Fitting a minibinder to an HPt domain-containing protein from Rhodobacterales

The site on this Rhodobacterales HPt domain-containing protein mixes two kinds of chemistry: its helices present hydrophobic side chains right beside acidic ones. A partner has to cover the former without stranding the latter away from water or a compensating group. Here that partner is a 71-residue minibinder. All structures and binding outcomes come from computed models of the interface, and none is measured.

Target sequence: MIDWTKVTELADDIGHDSLEEVLDLFLQDVETAMQTIALAEDLEAALHFVKGCALNLGFAAFADLCSEGEARAARGDPDSVDIAGLARAYRESRDLFLSEYRARLAA

Starting binder: SREKLLRYLQRQVGIAPEEIQVGSPEDVEENTEILRELAYDRFGDSLDPQDVEAKVFMYRLILKALYRMQN

A model of the two together, with the target as the first chain:
Amino acid sequence: MIDWTKVTELADDIGHDSLEEVLDLFLQDVETAMQTIALAEDLEAALHFVKGCALNLGFAAFADLCSEGEARAARGDPDSVDIAGLARAYRESRDLFLSEYRARLAA
Amino acid sequence: SREKLLRYLQRQVGIAPEEIQVGSPEDVEENTEILRELAYDRFGDSLDPQDVEAKVFMYRLILKALYRMQN
């Protein structure tokens, strides 16, 4: 699920014409972080960072999963974090966002 | 638009648009650190550090966008 209220507020703040540029840069940076997340020395910190980044564009469902992984790592159980599942959830959120944001912001 | 991106940063942390320099990748990094300091000054008493860092992440993306618009 995407928090479209958050997305609309951001678009209003930075200009709808600038949102696509910021989105492109957001996706580049988050995907880089996800590509290396399994190798992170501090998985808790890495998931915390990715969660915060995701919330900026309203990736609420993905952020919730990052928060669950963060909590597992914080409890000393980093091996229980489903990295592949997080990667799938990110891609699903990304695809949904890209398919809908133009229509959502045009309303 | 470049103007709205600069105004967003000004509304967030009070930085004057004239103080923002994004002529090189090194400028983006330096200005990110300036914005981080301002963000902690403004929000550090009311937000957890992770929430401040999420704001700084957005500010960095905006600086990168400004850099791309200039080059």

Each candidate is built on and compared with the reference, the best design so far, which at first is the starting binder. All substitutions are in the binder. Three-letter residue names belong to the target unless marked as the binder's.

Candidate 1 changes glutamine 50 to isoleucine and phenylalanine 57 to isoleucine, both in helix 3. The glutamine lies against His48, and the ring against Phe26, Asp29, Phe49 and Cys53. The pair is predicted to be tolerated, and the reference stays. Binder Ile50 adds Lys51, while binder Ile57 trades Asp29 for Gly52. An aliphatic side chain can apparently cover much of this hydrophobic patch.

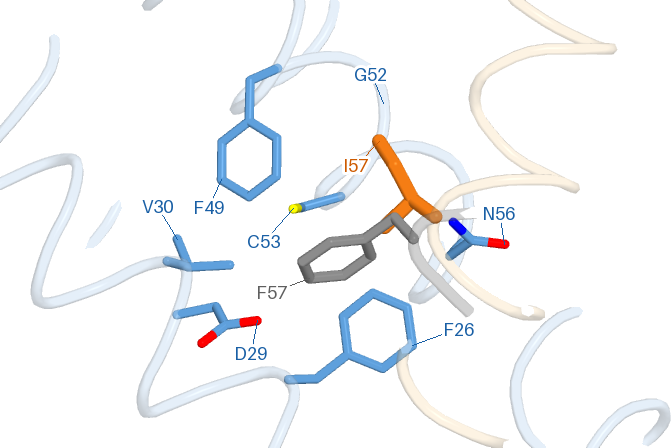
Phenylalanine 57 to isoleucine near Phe26, Phe49 and Cys53, with the old side chain gray, the new one orange and target residues blue. Dashes in these pictures mark polar contacts in a single prediction; only those that persist from model to model count as bonds in the text.

Candidate 2 changes alanine 54 to asparagine in helix 3, where the alanine sits against Gly52 and hydrogen bonds through its backbone to Asn56. Predicted affinity is essentially unchanged, and alanine is kept. Asparagine makes the same contacts, so its amide seems to add little.

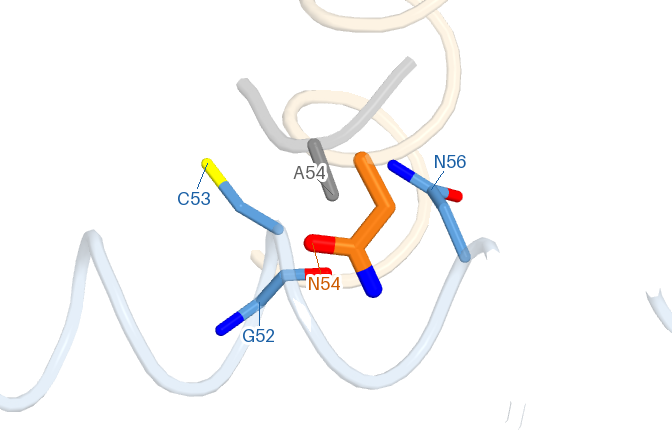
Alanine 54 to asparagine beside target Gly52, Cys53 and Asn56.

Candidate 3 changes only glutamine 50 to isoleucine, at the contact with His48. The substitution is predicted to be tolerated but is not adopted. Isoleucine spreads across Ala45, His48 and Phe49, so a wider contact does not by itself guarantee an advantage.

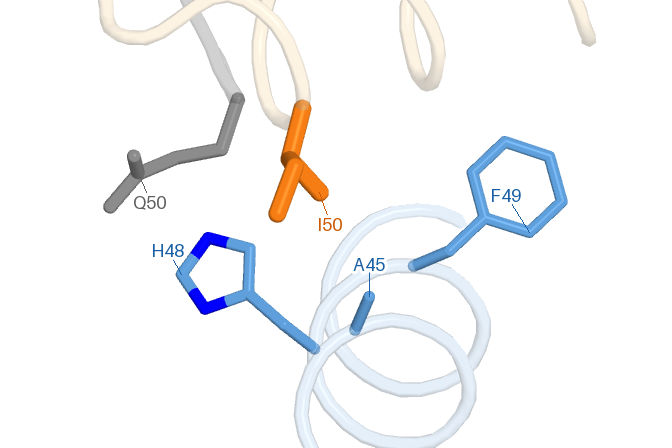
Glutamine 50 to isoleucine beside target Ala45, His48 and Phe49.

Candidate 4 changes leucine 5 to methionine, tyrosine 8 to tryptophan and arginine 11 to isoleucine in helix 1, plus glutamine 50 to glycine. The leucine touches Ile14 and Ser18, the tyrosine Asp13 and Ile14, and the glutamine His48; the arginine forms a salt bridge with Asp13. The result is a large predicted gain, and this becomes the reference. Methionine and tryptophan keep their predecessors' partners, while positions 11 and 50 largely disengage. Binder Ser1 gains a backbone hydrogen bond with Ile14, and binder Ile62 reaches Ile14 and Val22. Better seating around Ile14 is a plausible cause, though no single substitution can take the credit.

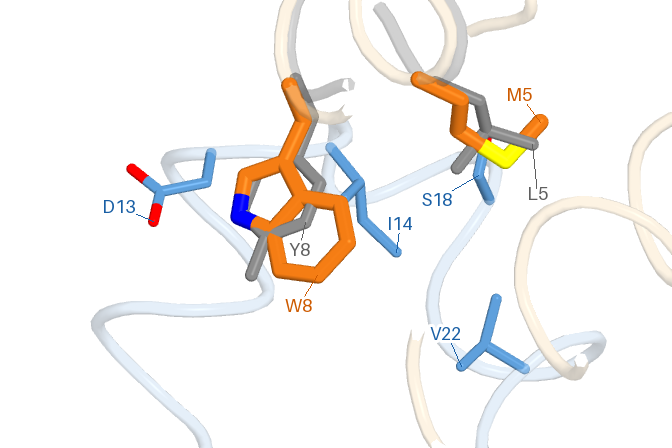
Leucine 5 to methionine and tyrosine 8 to tryptophan near target Asp13, Ile14 and Ser18.

Candidate 5 changes isoleucine 62 to lysine, where helix 3 meets Ile14 and Val22. Predicted affinity decreases sharply, and the candidate is dropped. No reliable bound arrangement emerges, probably because a charge is costly between these hydrophobic side chains.

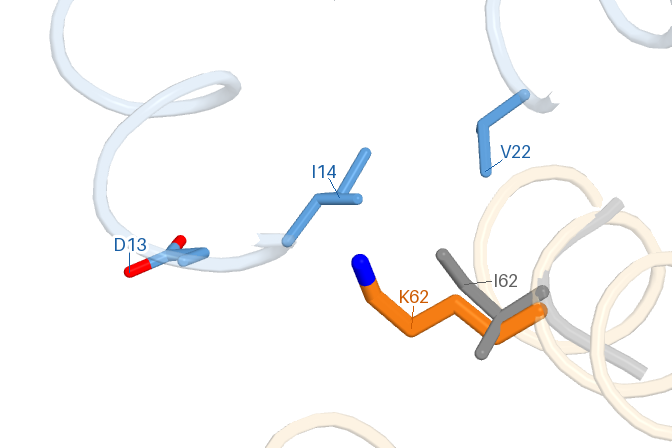
Isoleucine 62 to lysine near target Ile14 and Val22.

Candidate 6 changes methionine 5 to valine, tryptophan 8 to arginine, glutamate 53 to isoleucine and phenylalanine 57 to serine. The first two old residues cover Ile14, and the others meet Phe49 from helix 3. The set is predicted to be severely damaging. The binder cannot be placed with confidence, perhaps because both hydrophobic patches lose their aromatic cover.

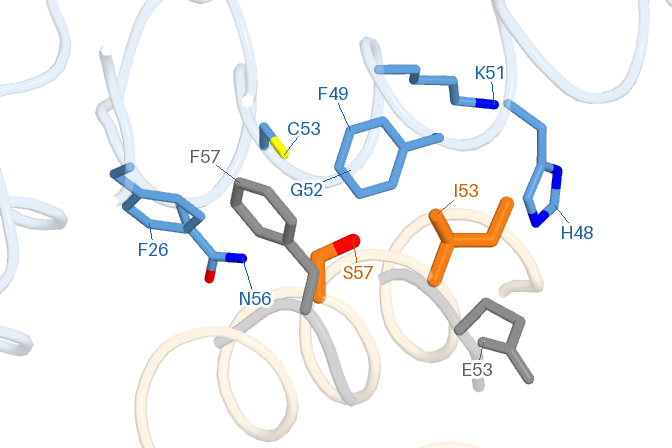
Phenylalanine 57 to serine and glutamate 53 to isoleucine near target Phe26, His48 and Phe49.

Candidate 7 changes lysine 4 to valine, methionine 5 to histidine, isoleucine 62 to valine and arginine 68 to lysine. The first three originals touch Ile14, while the arginine lies along Leu25 and pairs with Glu21. This is expected to be a much weaker binder. Its placement is uncertain, so disrupted packing around Ile14 is only a guess.

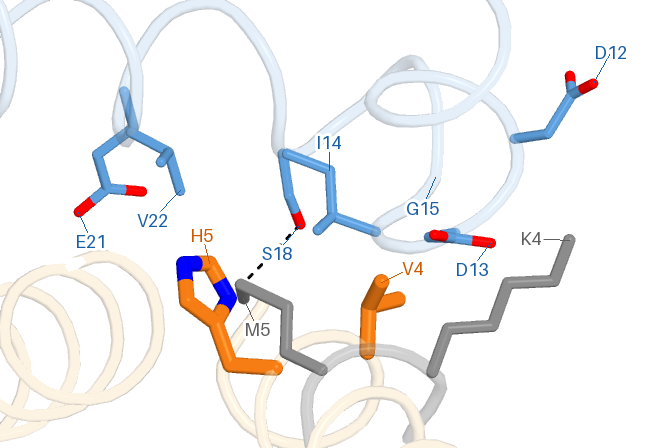
Lysine 4 to valine and methionine 5 to histidine near target Ile14 and Ser18.

Candidate 8 changes isoleucine 11 to arginine and glycine 50 to isoleucine. The old isoleucine has no lasting partner, and the glycine only grazes His48 and Phe49. Predicted affinity increases, making this the new reference. Binder Arg11 restores the salt bridge to Asp13, and binder Ile50 covers Ala45, His48 and Phe49. Either may help, although isoleucine offers no edge over glutamine in candidate 3.

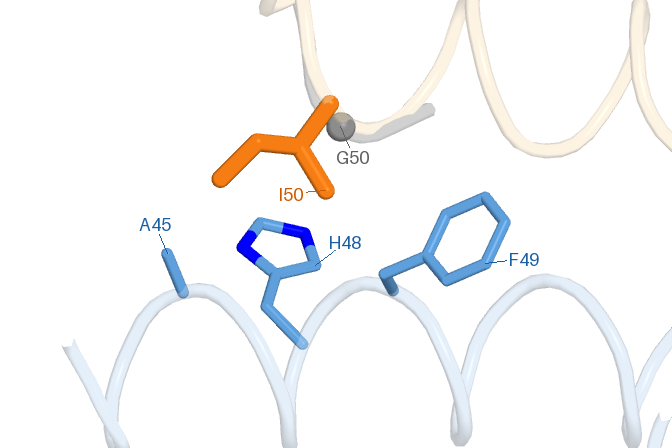
Glycine 50 to isoleucine beside target Ala45, His48 and Phe49.

Candidate 9 changes serine 1 to threonine, tryptophan 8 to lysine, phenylalanine 57 to tryptophan and leucine 61 to lysine. The terminal serine hydrogen bonds to Ile14, Asp17 and Ser18, the tryptophan covers Asp13 and Ile14, and the two helix 3 residues share Phe26 and Asp29. A large predicted loss follows. No dependable complex is found, plausibly because lysines replace hydrophobic contacts on both helices.

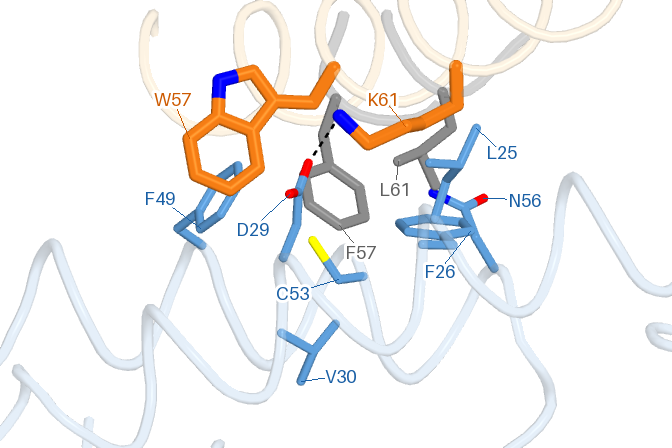
Phenylalanine 57 to tryptophan and leucine 61 to lysine near target Leu25, Phe26 and Phe49.

Candidate 10 changes tryptophan 8 to lysine, over Asp13 and Ile14, and glutamate 53 to leucine, beside Phe49. The pair is predicted to be strongly damaging. The lysine pairs with Asp13 but leaves Ile14, binder Arg11 loses its own bridge, and the leucine shifts to His48 and Gly52. The new ion pair seems merely to replace an existing one while packing is lost.

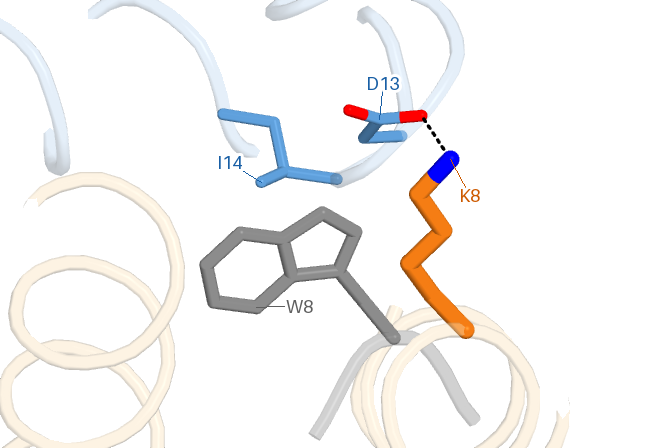
Tryptophan 8 to lysine beside target Asp13 and Ile14.

Candidate 11 changes serine 1 to valine and leucine 61 to tryptophan. The serine supplies the terminal hydrogen bonds, and the leucine rests on Leu25, Phe26 and Asp29. Predicted affinity decreases steeply. Valine loses those bonds. Tryptophan reaches Cys53 and hydrogen bonds to Asp29, but binder Phe57 parts from Phe26 and Asp29, which suggests crowding.

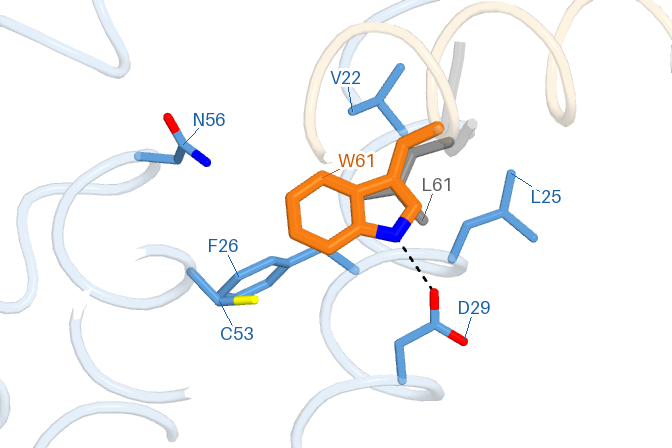
Leucine 61 to tryptophan near target Leu25, Phe26, Asp29 and Cys53.

Candidate 12 changes lysine 4 to histidine, phenylalanine 57 to tyrosine, arginine 60 to methionine and methionine 69 to histidine. The lysine touches Ile14, the ring spans Phe26, Asp29, Val30, Phe49 and Cys53, and the last two skim Asp29 and Ser18 respectively. The predicted loss is large. Tyrosine hydrogen bonds to Asp29 but gives up Phe26 and Val30, while the other replacements gain no firm contact. The hydroxyl may draw the ring out of its hydrophobic seat.

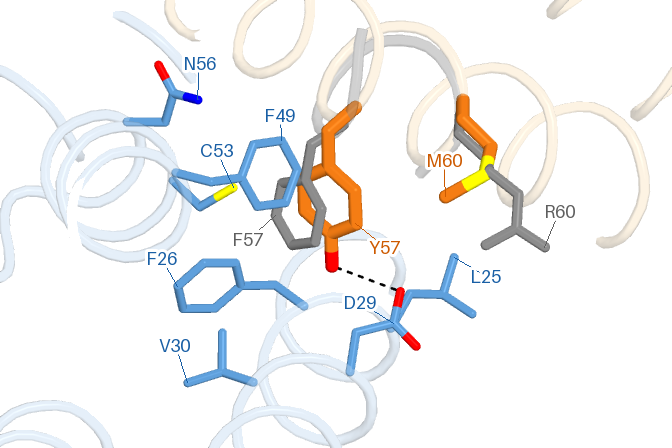
Phenylalanine 57 to tyrosine and arginine 60 to methionine near target Phe26, Asp29 and Phe49.

Candidate 13 changes tryptophan 8 to tyrosine, at Asp13 and Ile14, and arginine 60 to serine, at a glancing contact with Asp29. A weaker binder is expected. Tyrosine keeps both partners, but serine has none, and binder Met58 and Ile62 lose Phe26 and Ile14 respectively. The smaller ring or the missing positive charge could be responsible.

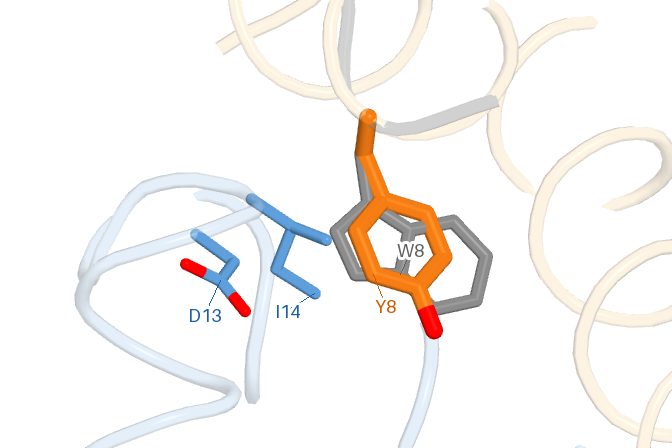
Tryptophan 8 to tyrosine beside target Asp13 and Ile14.

Candidate 14 changes aspartate 48 to threonine, in a loop that brushes the target's His48, and alanine 54 to leucine, against Gly52 and Asn56. The pair is predicted to be damaging. Threonine makes no lasting contact, and leucine gains Phe49 but loses the backbone hydrogen bond to Asn56. Since the similarly sized asparagine keeps that bond and is tolerated, the lost bond may matter more than bulk alone.

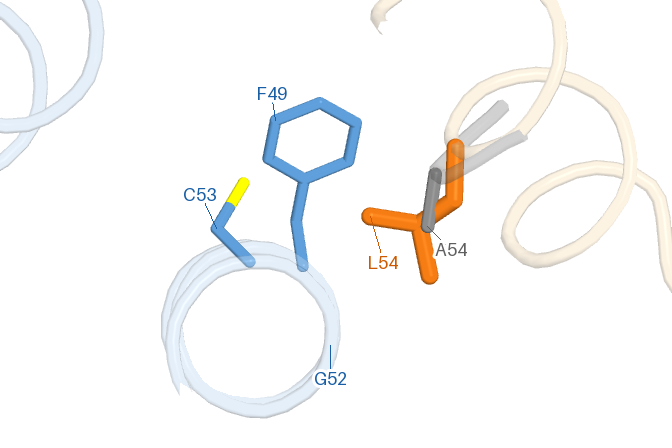
Alanine 54 to leucine near target Phe49, Gly52 and Cys53.

Candidate 15 changes methionine 5 to leucine, tryptophan 8 to phenylalanine, glutamine 21 to glutamate and methionine 69 to glutamine. Positions 5 and 8 cover Ile14, loop position 21 has no regular partner, and position 69 grazes Ser18. Predicted affinity decreases greatly. Leucine and phenylalanine keep the old contacts and the new glutamine hydrogen bonds to Ser18, but binder Ser1 loses its bond to Ile14 and binder Leu61 leaves Asp29. These modest shifts do not fully explain the drop.

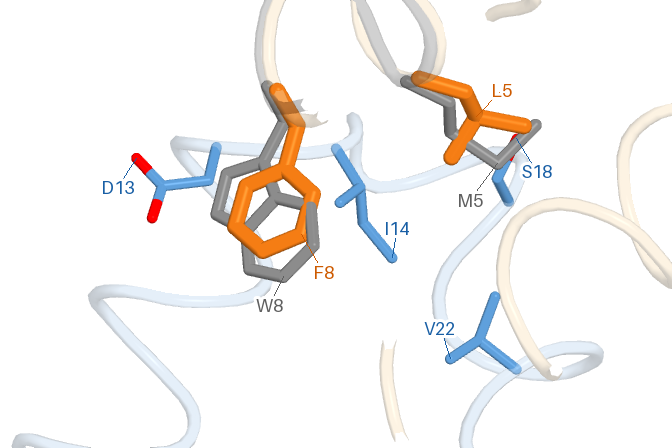
Methionine 5 to leucine and tryptophan 8 to phenylalanine near target Asp13, Ile14 and Ser18.

Candidate 16 changes glutamate 53 to arginine, phenylalanine 57 to tryptophan, methionine 58 to leucine and isoleucine 62 to valine. Together these helix 3 residues reach from Phe49 across Phe26 to Val22 and Ile14. The combination is predicted to be highly damaging. Tryptophan adds a hydrogen bond to Asp29, but binder Lys64 loses its salt bridge there, leucine leaves Phe26, and valine scarcely reaches Val22. Enlarging one residue while shortening its neighbors probably spoils the fit of the helix.

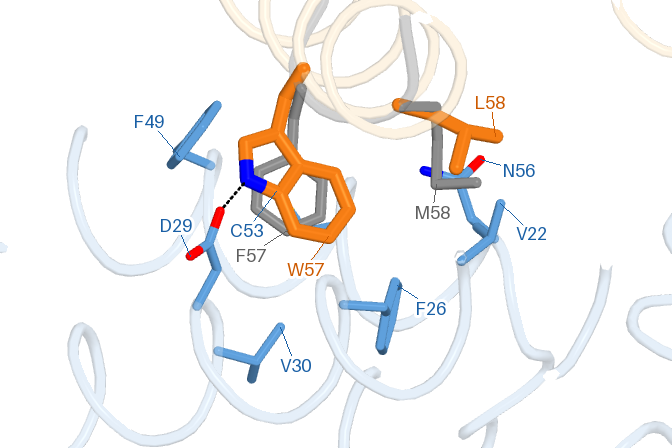
Phenylalanine 57 to tryptophan and methionine 58 to leucine near target Phe26, Asp29 and Asn56.

Candidate 17 changes lysine 4 to arginine, isoleucine 15 to glutamate, isoleucine 50 to serine and leucine 61 to phenylalanine. Position 4 touches Ile14, loop position 15 has no stable partner, position 50 covers Ala45, His48 and Phe49, and position 61 meets Leu25, Phe26 and Asp29. A far weaker binder is predicted. Arginine adds a bond to the Asp12 backbone and phenylalanine finds no new partner. Serine nearly leaves the surface, and binder Ser1 loses its bonds to Ile14 and Asp17, so both ends of the interface appear to loosen.

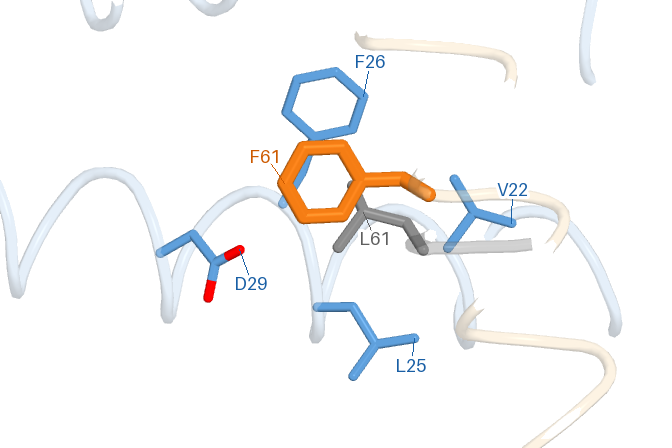
Leucine 61 to phenylalanine near target Leu25, Phe26 and Asp29.

Candidate 18 changes leucine 61 to valine, at the contact with Leu25, Phe26 and Asp29. The substitution is predicted to be advantageous, and this replaces candidate 8 as the reference. Valine keeps those partners and adds Val22. Binder Met58 reaches Leu57 and binder Arg68 pairs with Asp24, although binder Ile62 leaves Ile14. The shorter side chain may let helix 3 settle closer.

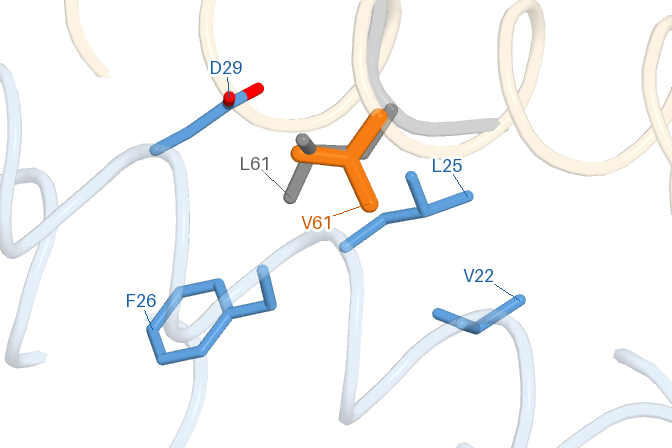
Leucine 61 to valine near target Val22, Leu25, Phe26 and Asp29.

Candidate 19 changes methionine 5 to phenylalanine and lysine 64 to glutamate. The methionine touches Ile14 and Ser18, while the lysine, in helix 3, lies on Leu25 and pairs with Asp29. The outcome is a predicted loss, so the reference stands. Phenylalanine reaches Val22 as binder Val61 loses it, and glutamate keeps Leu25 without the salt bridge. Competition for Val22 and repulsion from Asp29 are both plausible.

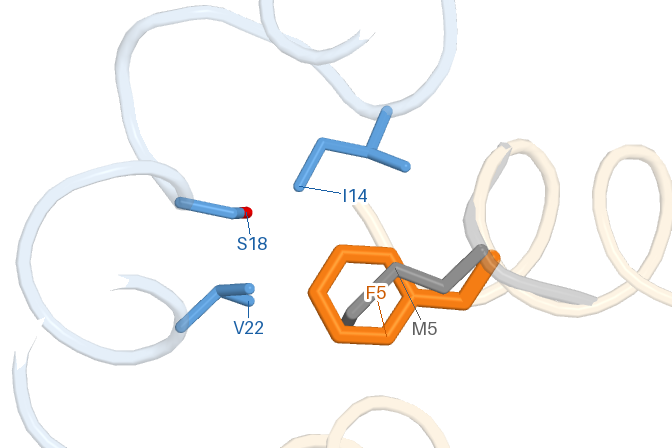
Methionine 5 to phenylalanine near target Ile14, Ser18 and Val22.

The best design is candidate 18, with a confidently modelled interface and a large predicted gain over the start. It carries leucine 5 to methionine, tyrosine 8 to tryptophan, glutamine 50 to isoleucine and leucine 61 to valine.

Final binder: SREKMLRWLQRQVGIAPEEIQVGSPEDVEENTEILRELAYDRFGDSLDPIDVEAKVFMYRVILKALYRMQN

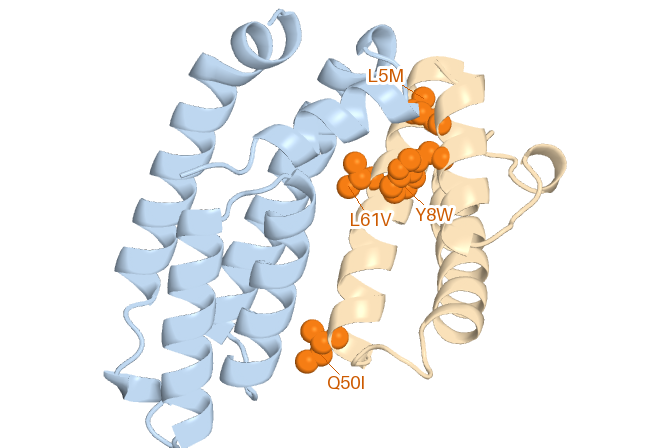
The final complex, with the target pale blue, the binder pale orange and side chains that differ from the start as orange spheres.

The predictions favor closely fitted hydrophobic side chains bordered by positive charges. Around the target's Ile14, they favor methionine at binder position 5 and tryptophan at 8, with serine at 1 making backbone hydrogen bonds. Along helix 3 they favor phenylalanine at 57 against Phe26 and Phe49, though isoleucine is tolerated in the starting binder, followed by methionine at 58, a compact valine at 61 and isoleucine at 62. Isoleucine at 50 and alanine at 54 suit the surface from Ala45 to Asn56. At the acidic rim, binder Arg11 pairs with target Asp13, binder Arg60 and Lys64 with target Asp29, and binder Arg68 with target Glu21 and Asp24.

The predictions disfavor charge at binder positions 8, 61 and 62, large rings at 61, serine, tyrosine or tryptophan at 57, and the removal of basic side chains near Asp29. Only the benefit of valine at 61 and the cost of lysine at 62 are seen in isolation, so the other preferences are less certain. Overall, they favor preserving hydrophobic packing over trading it for a new hydrogen bond or salt bridge.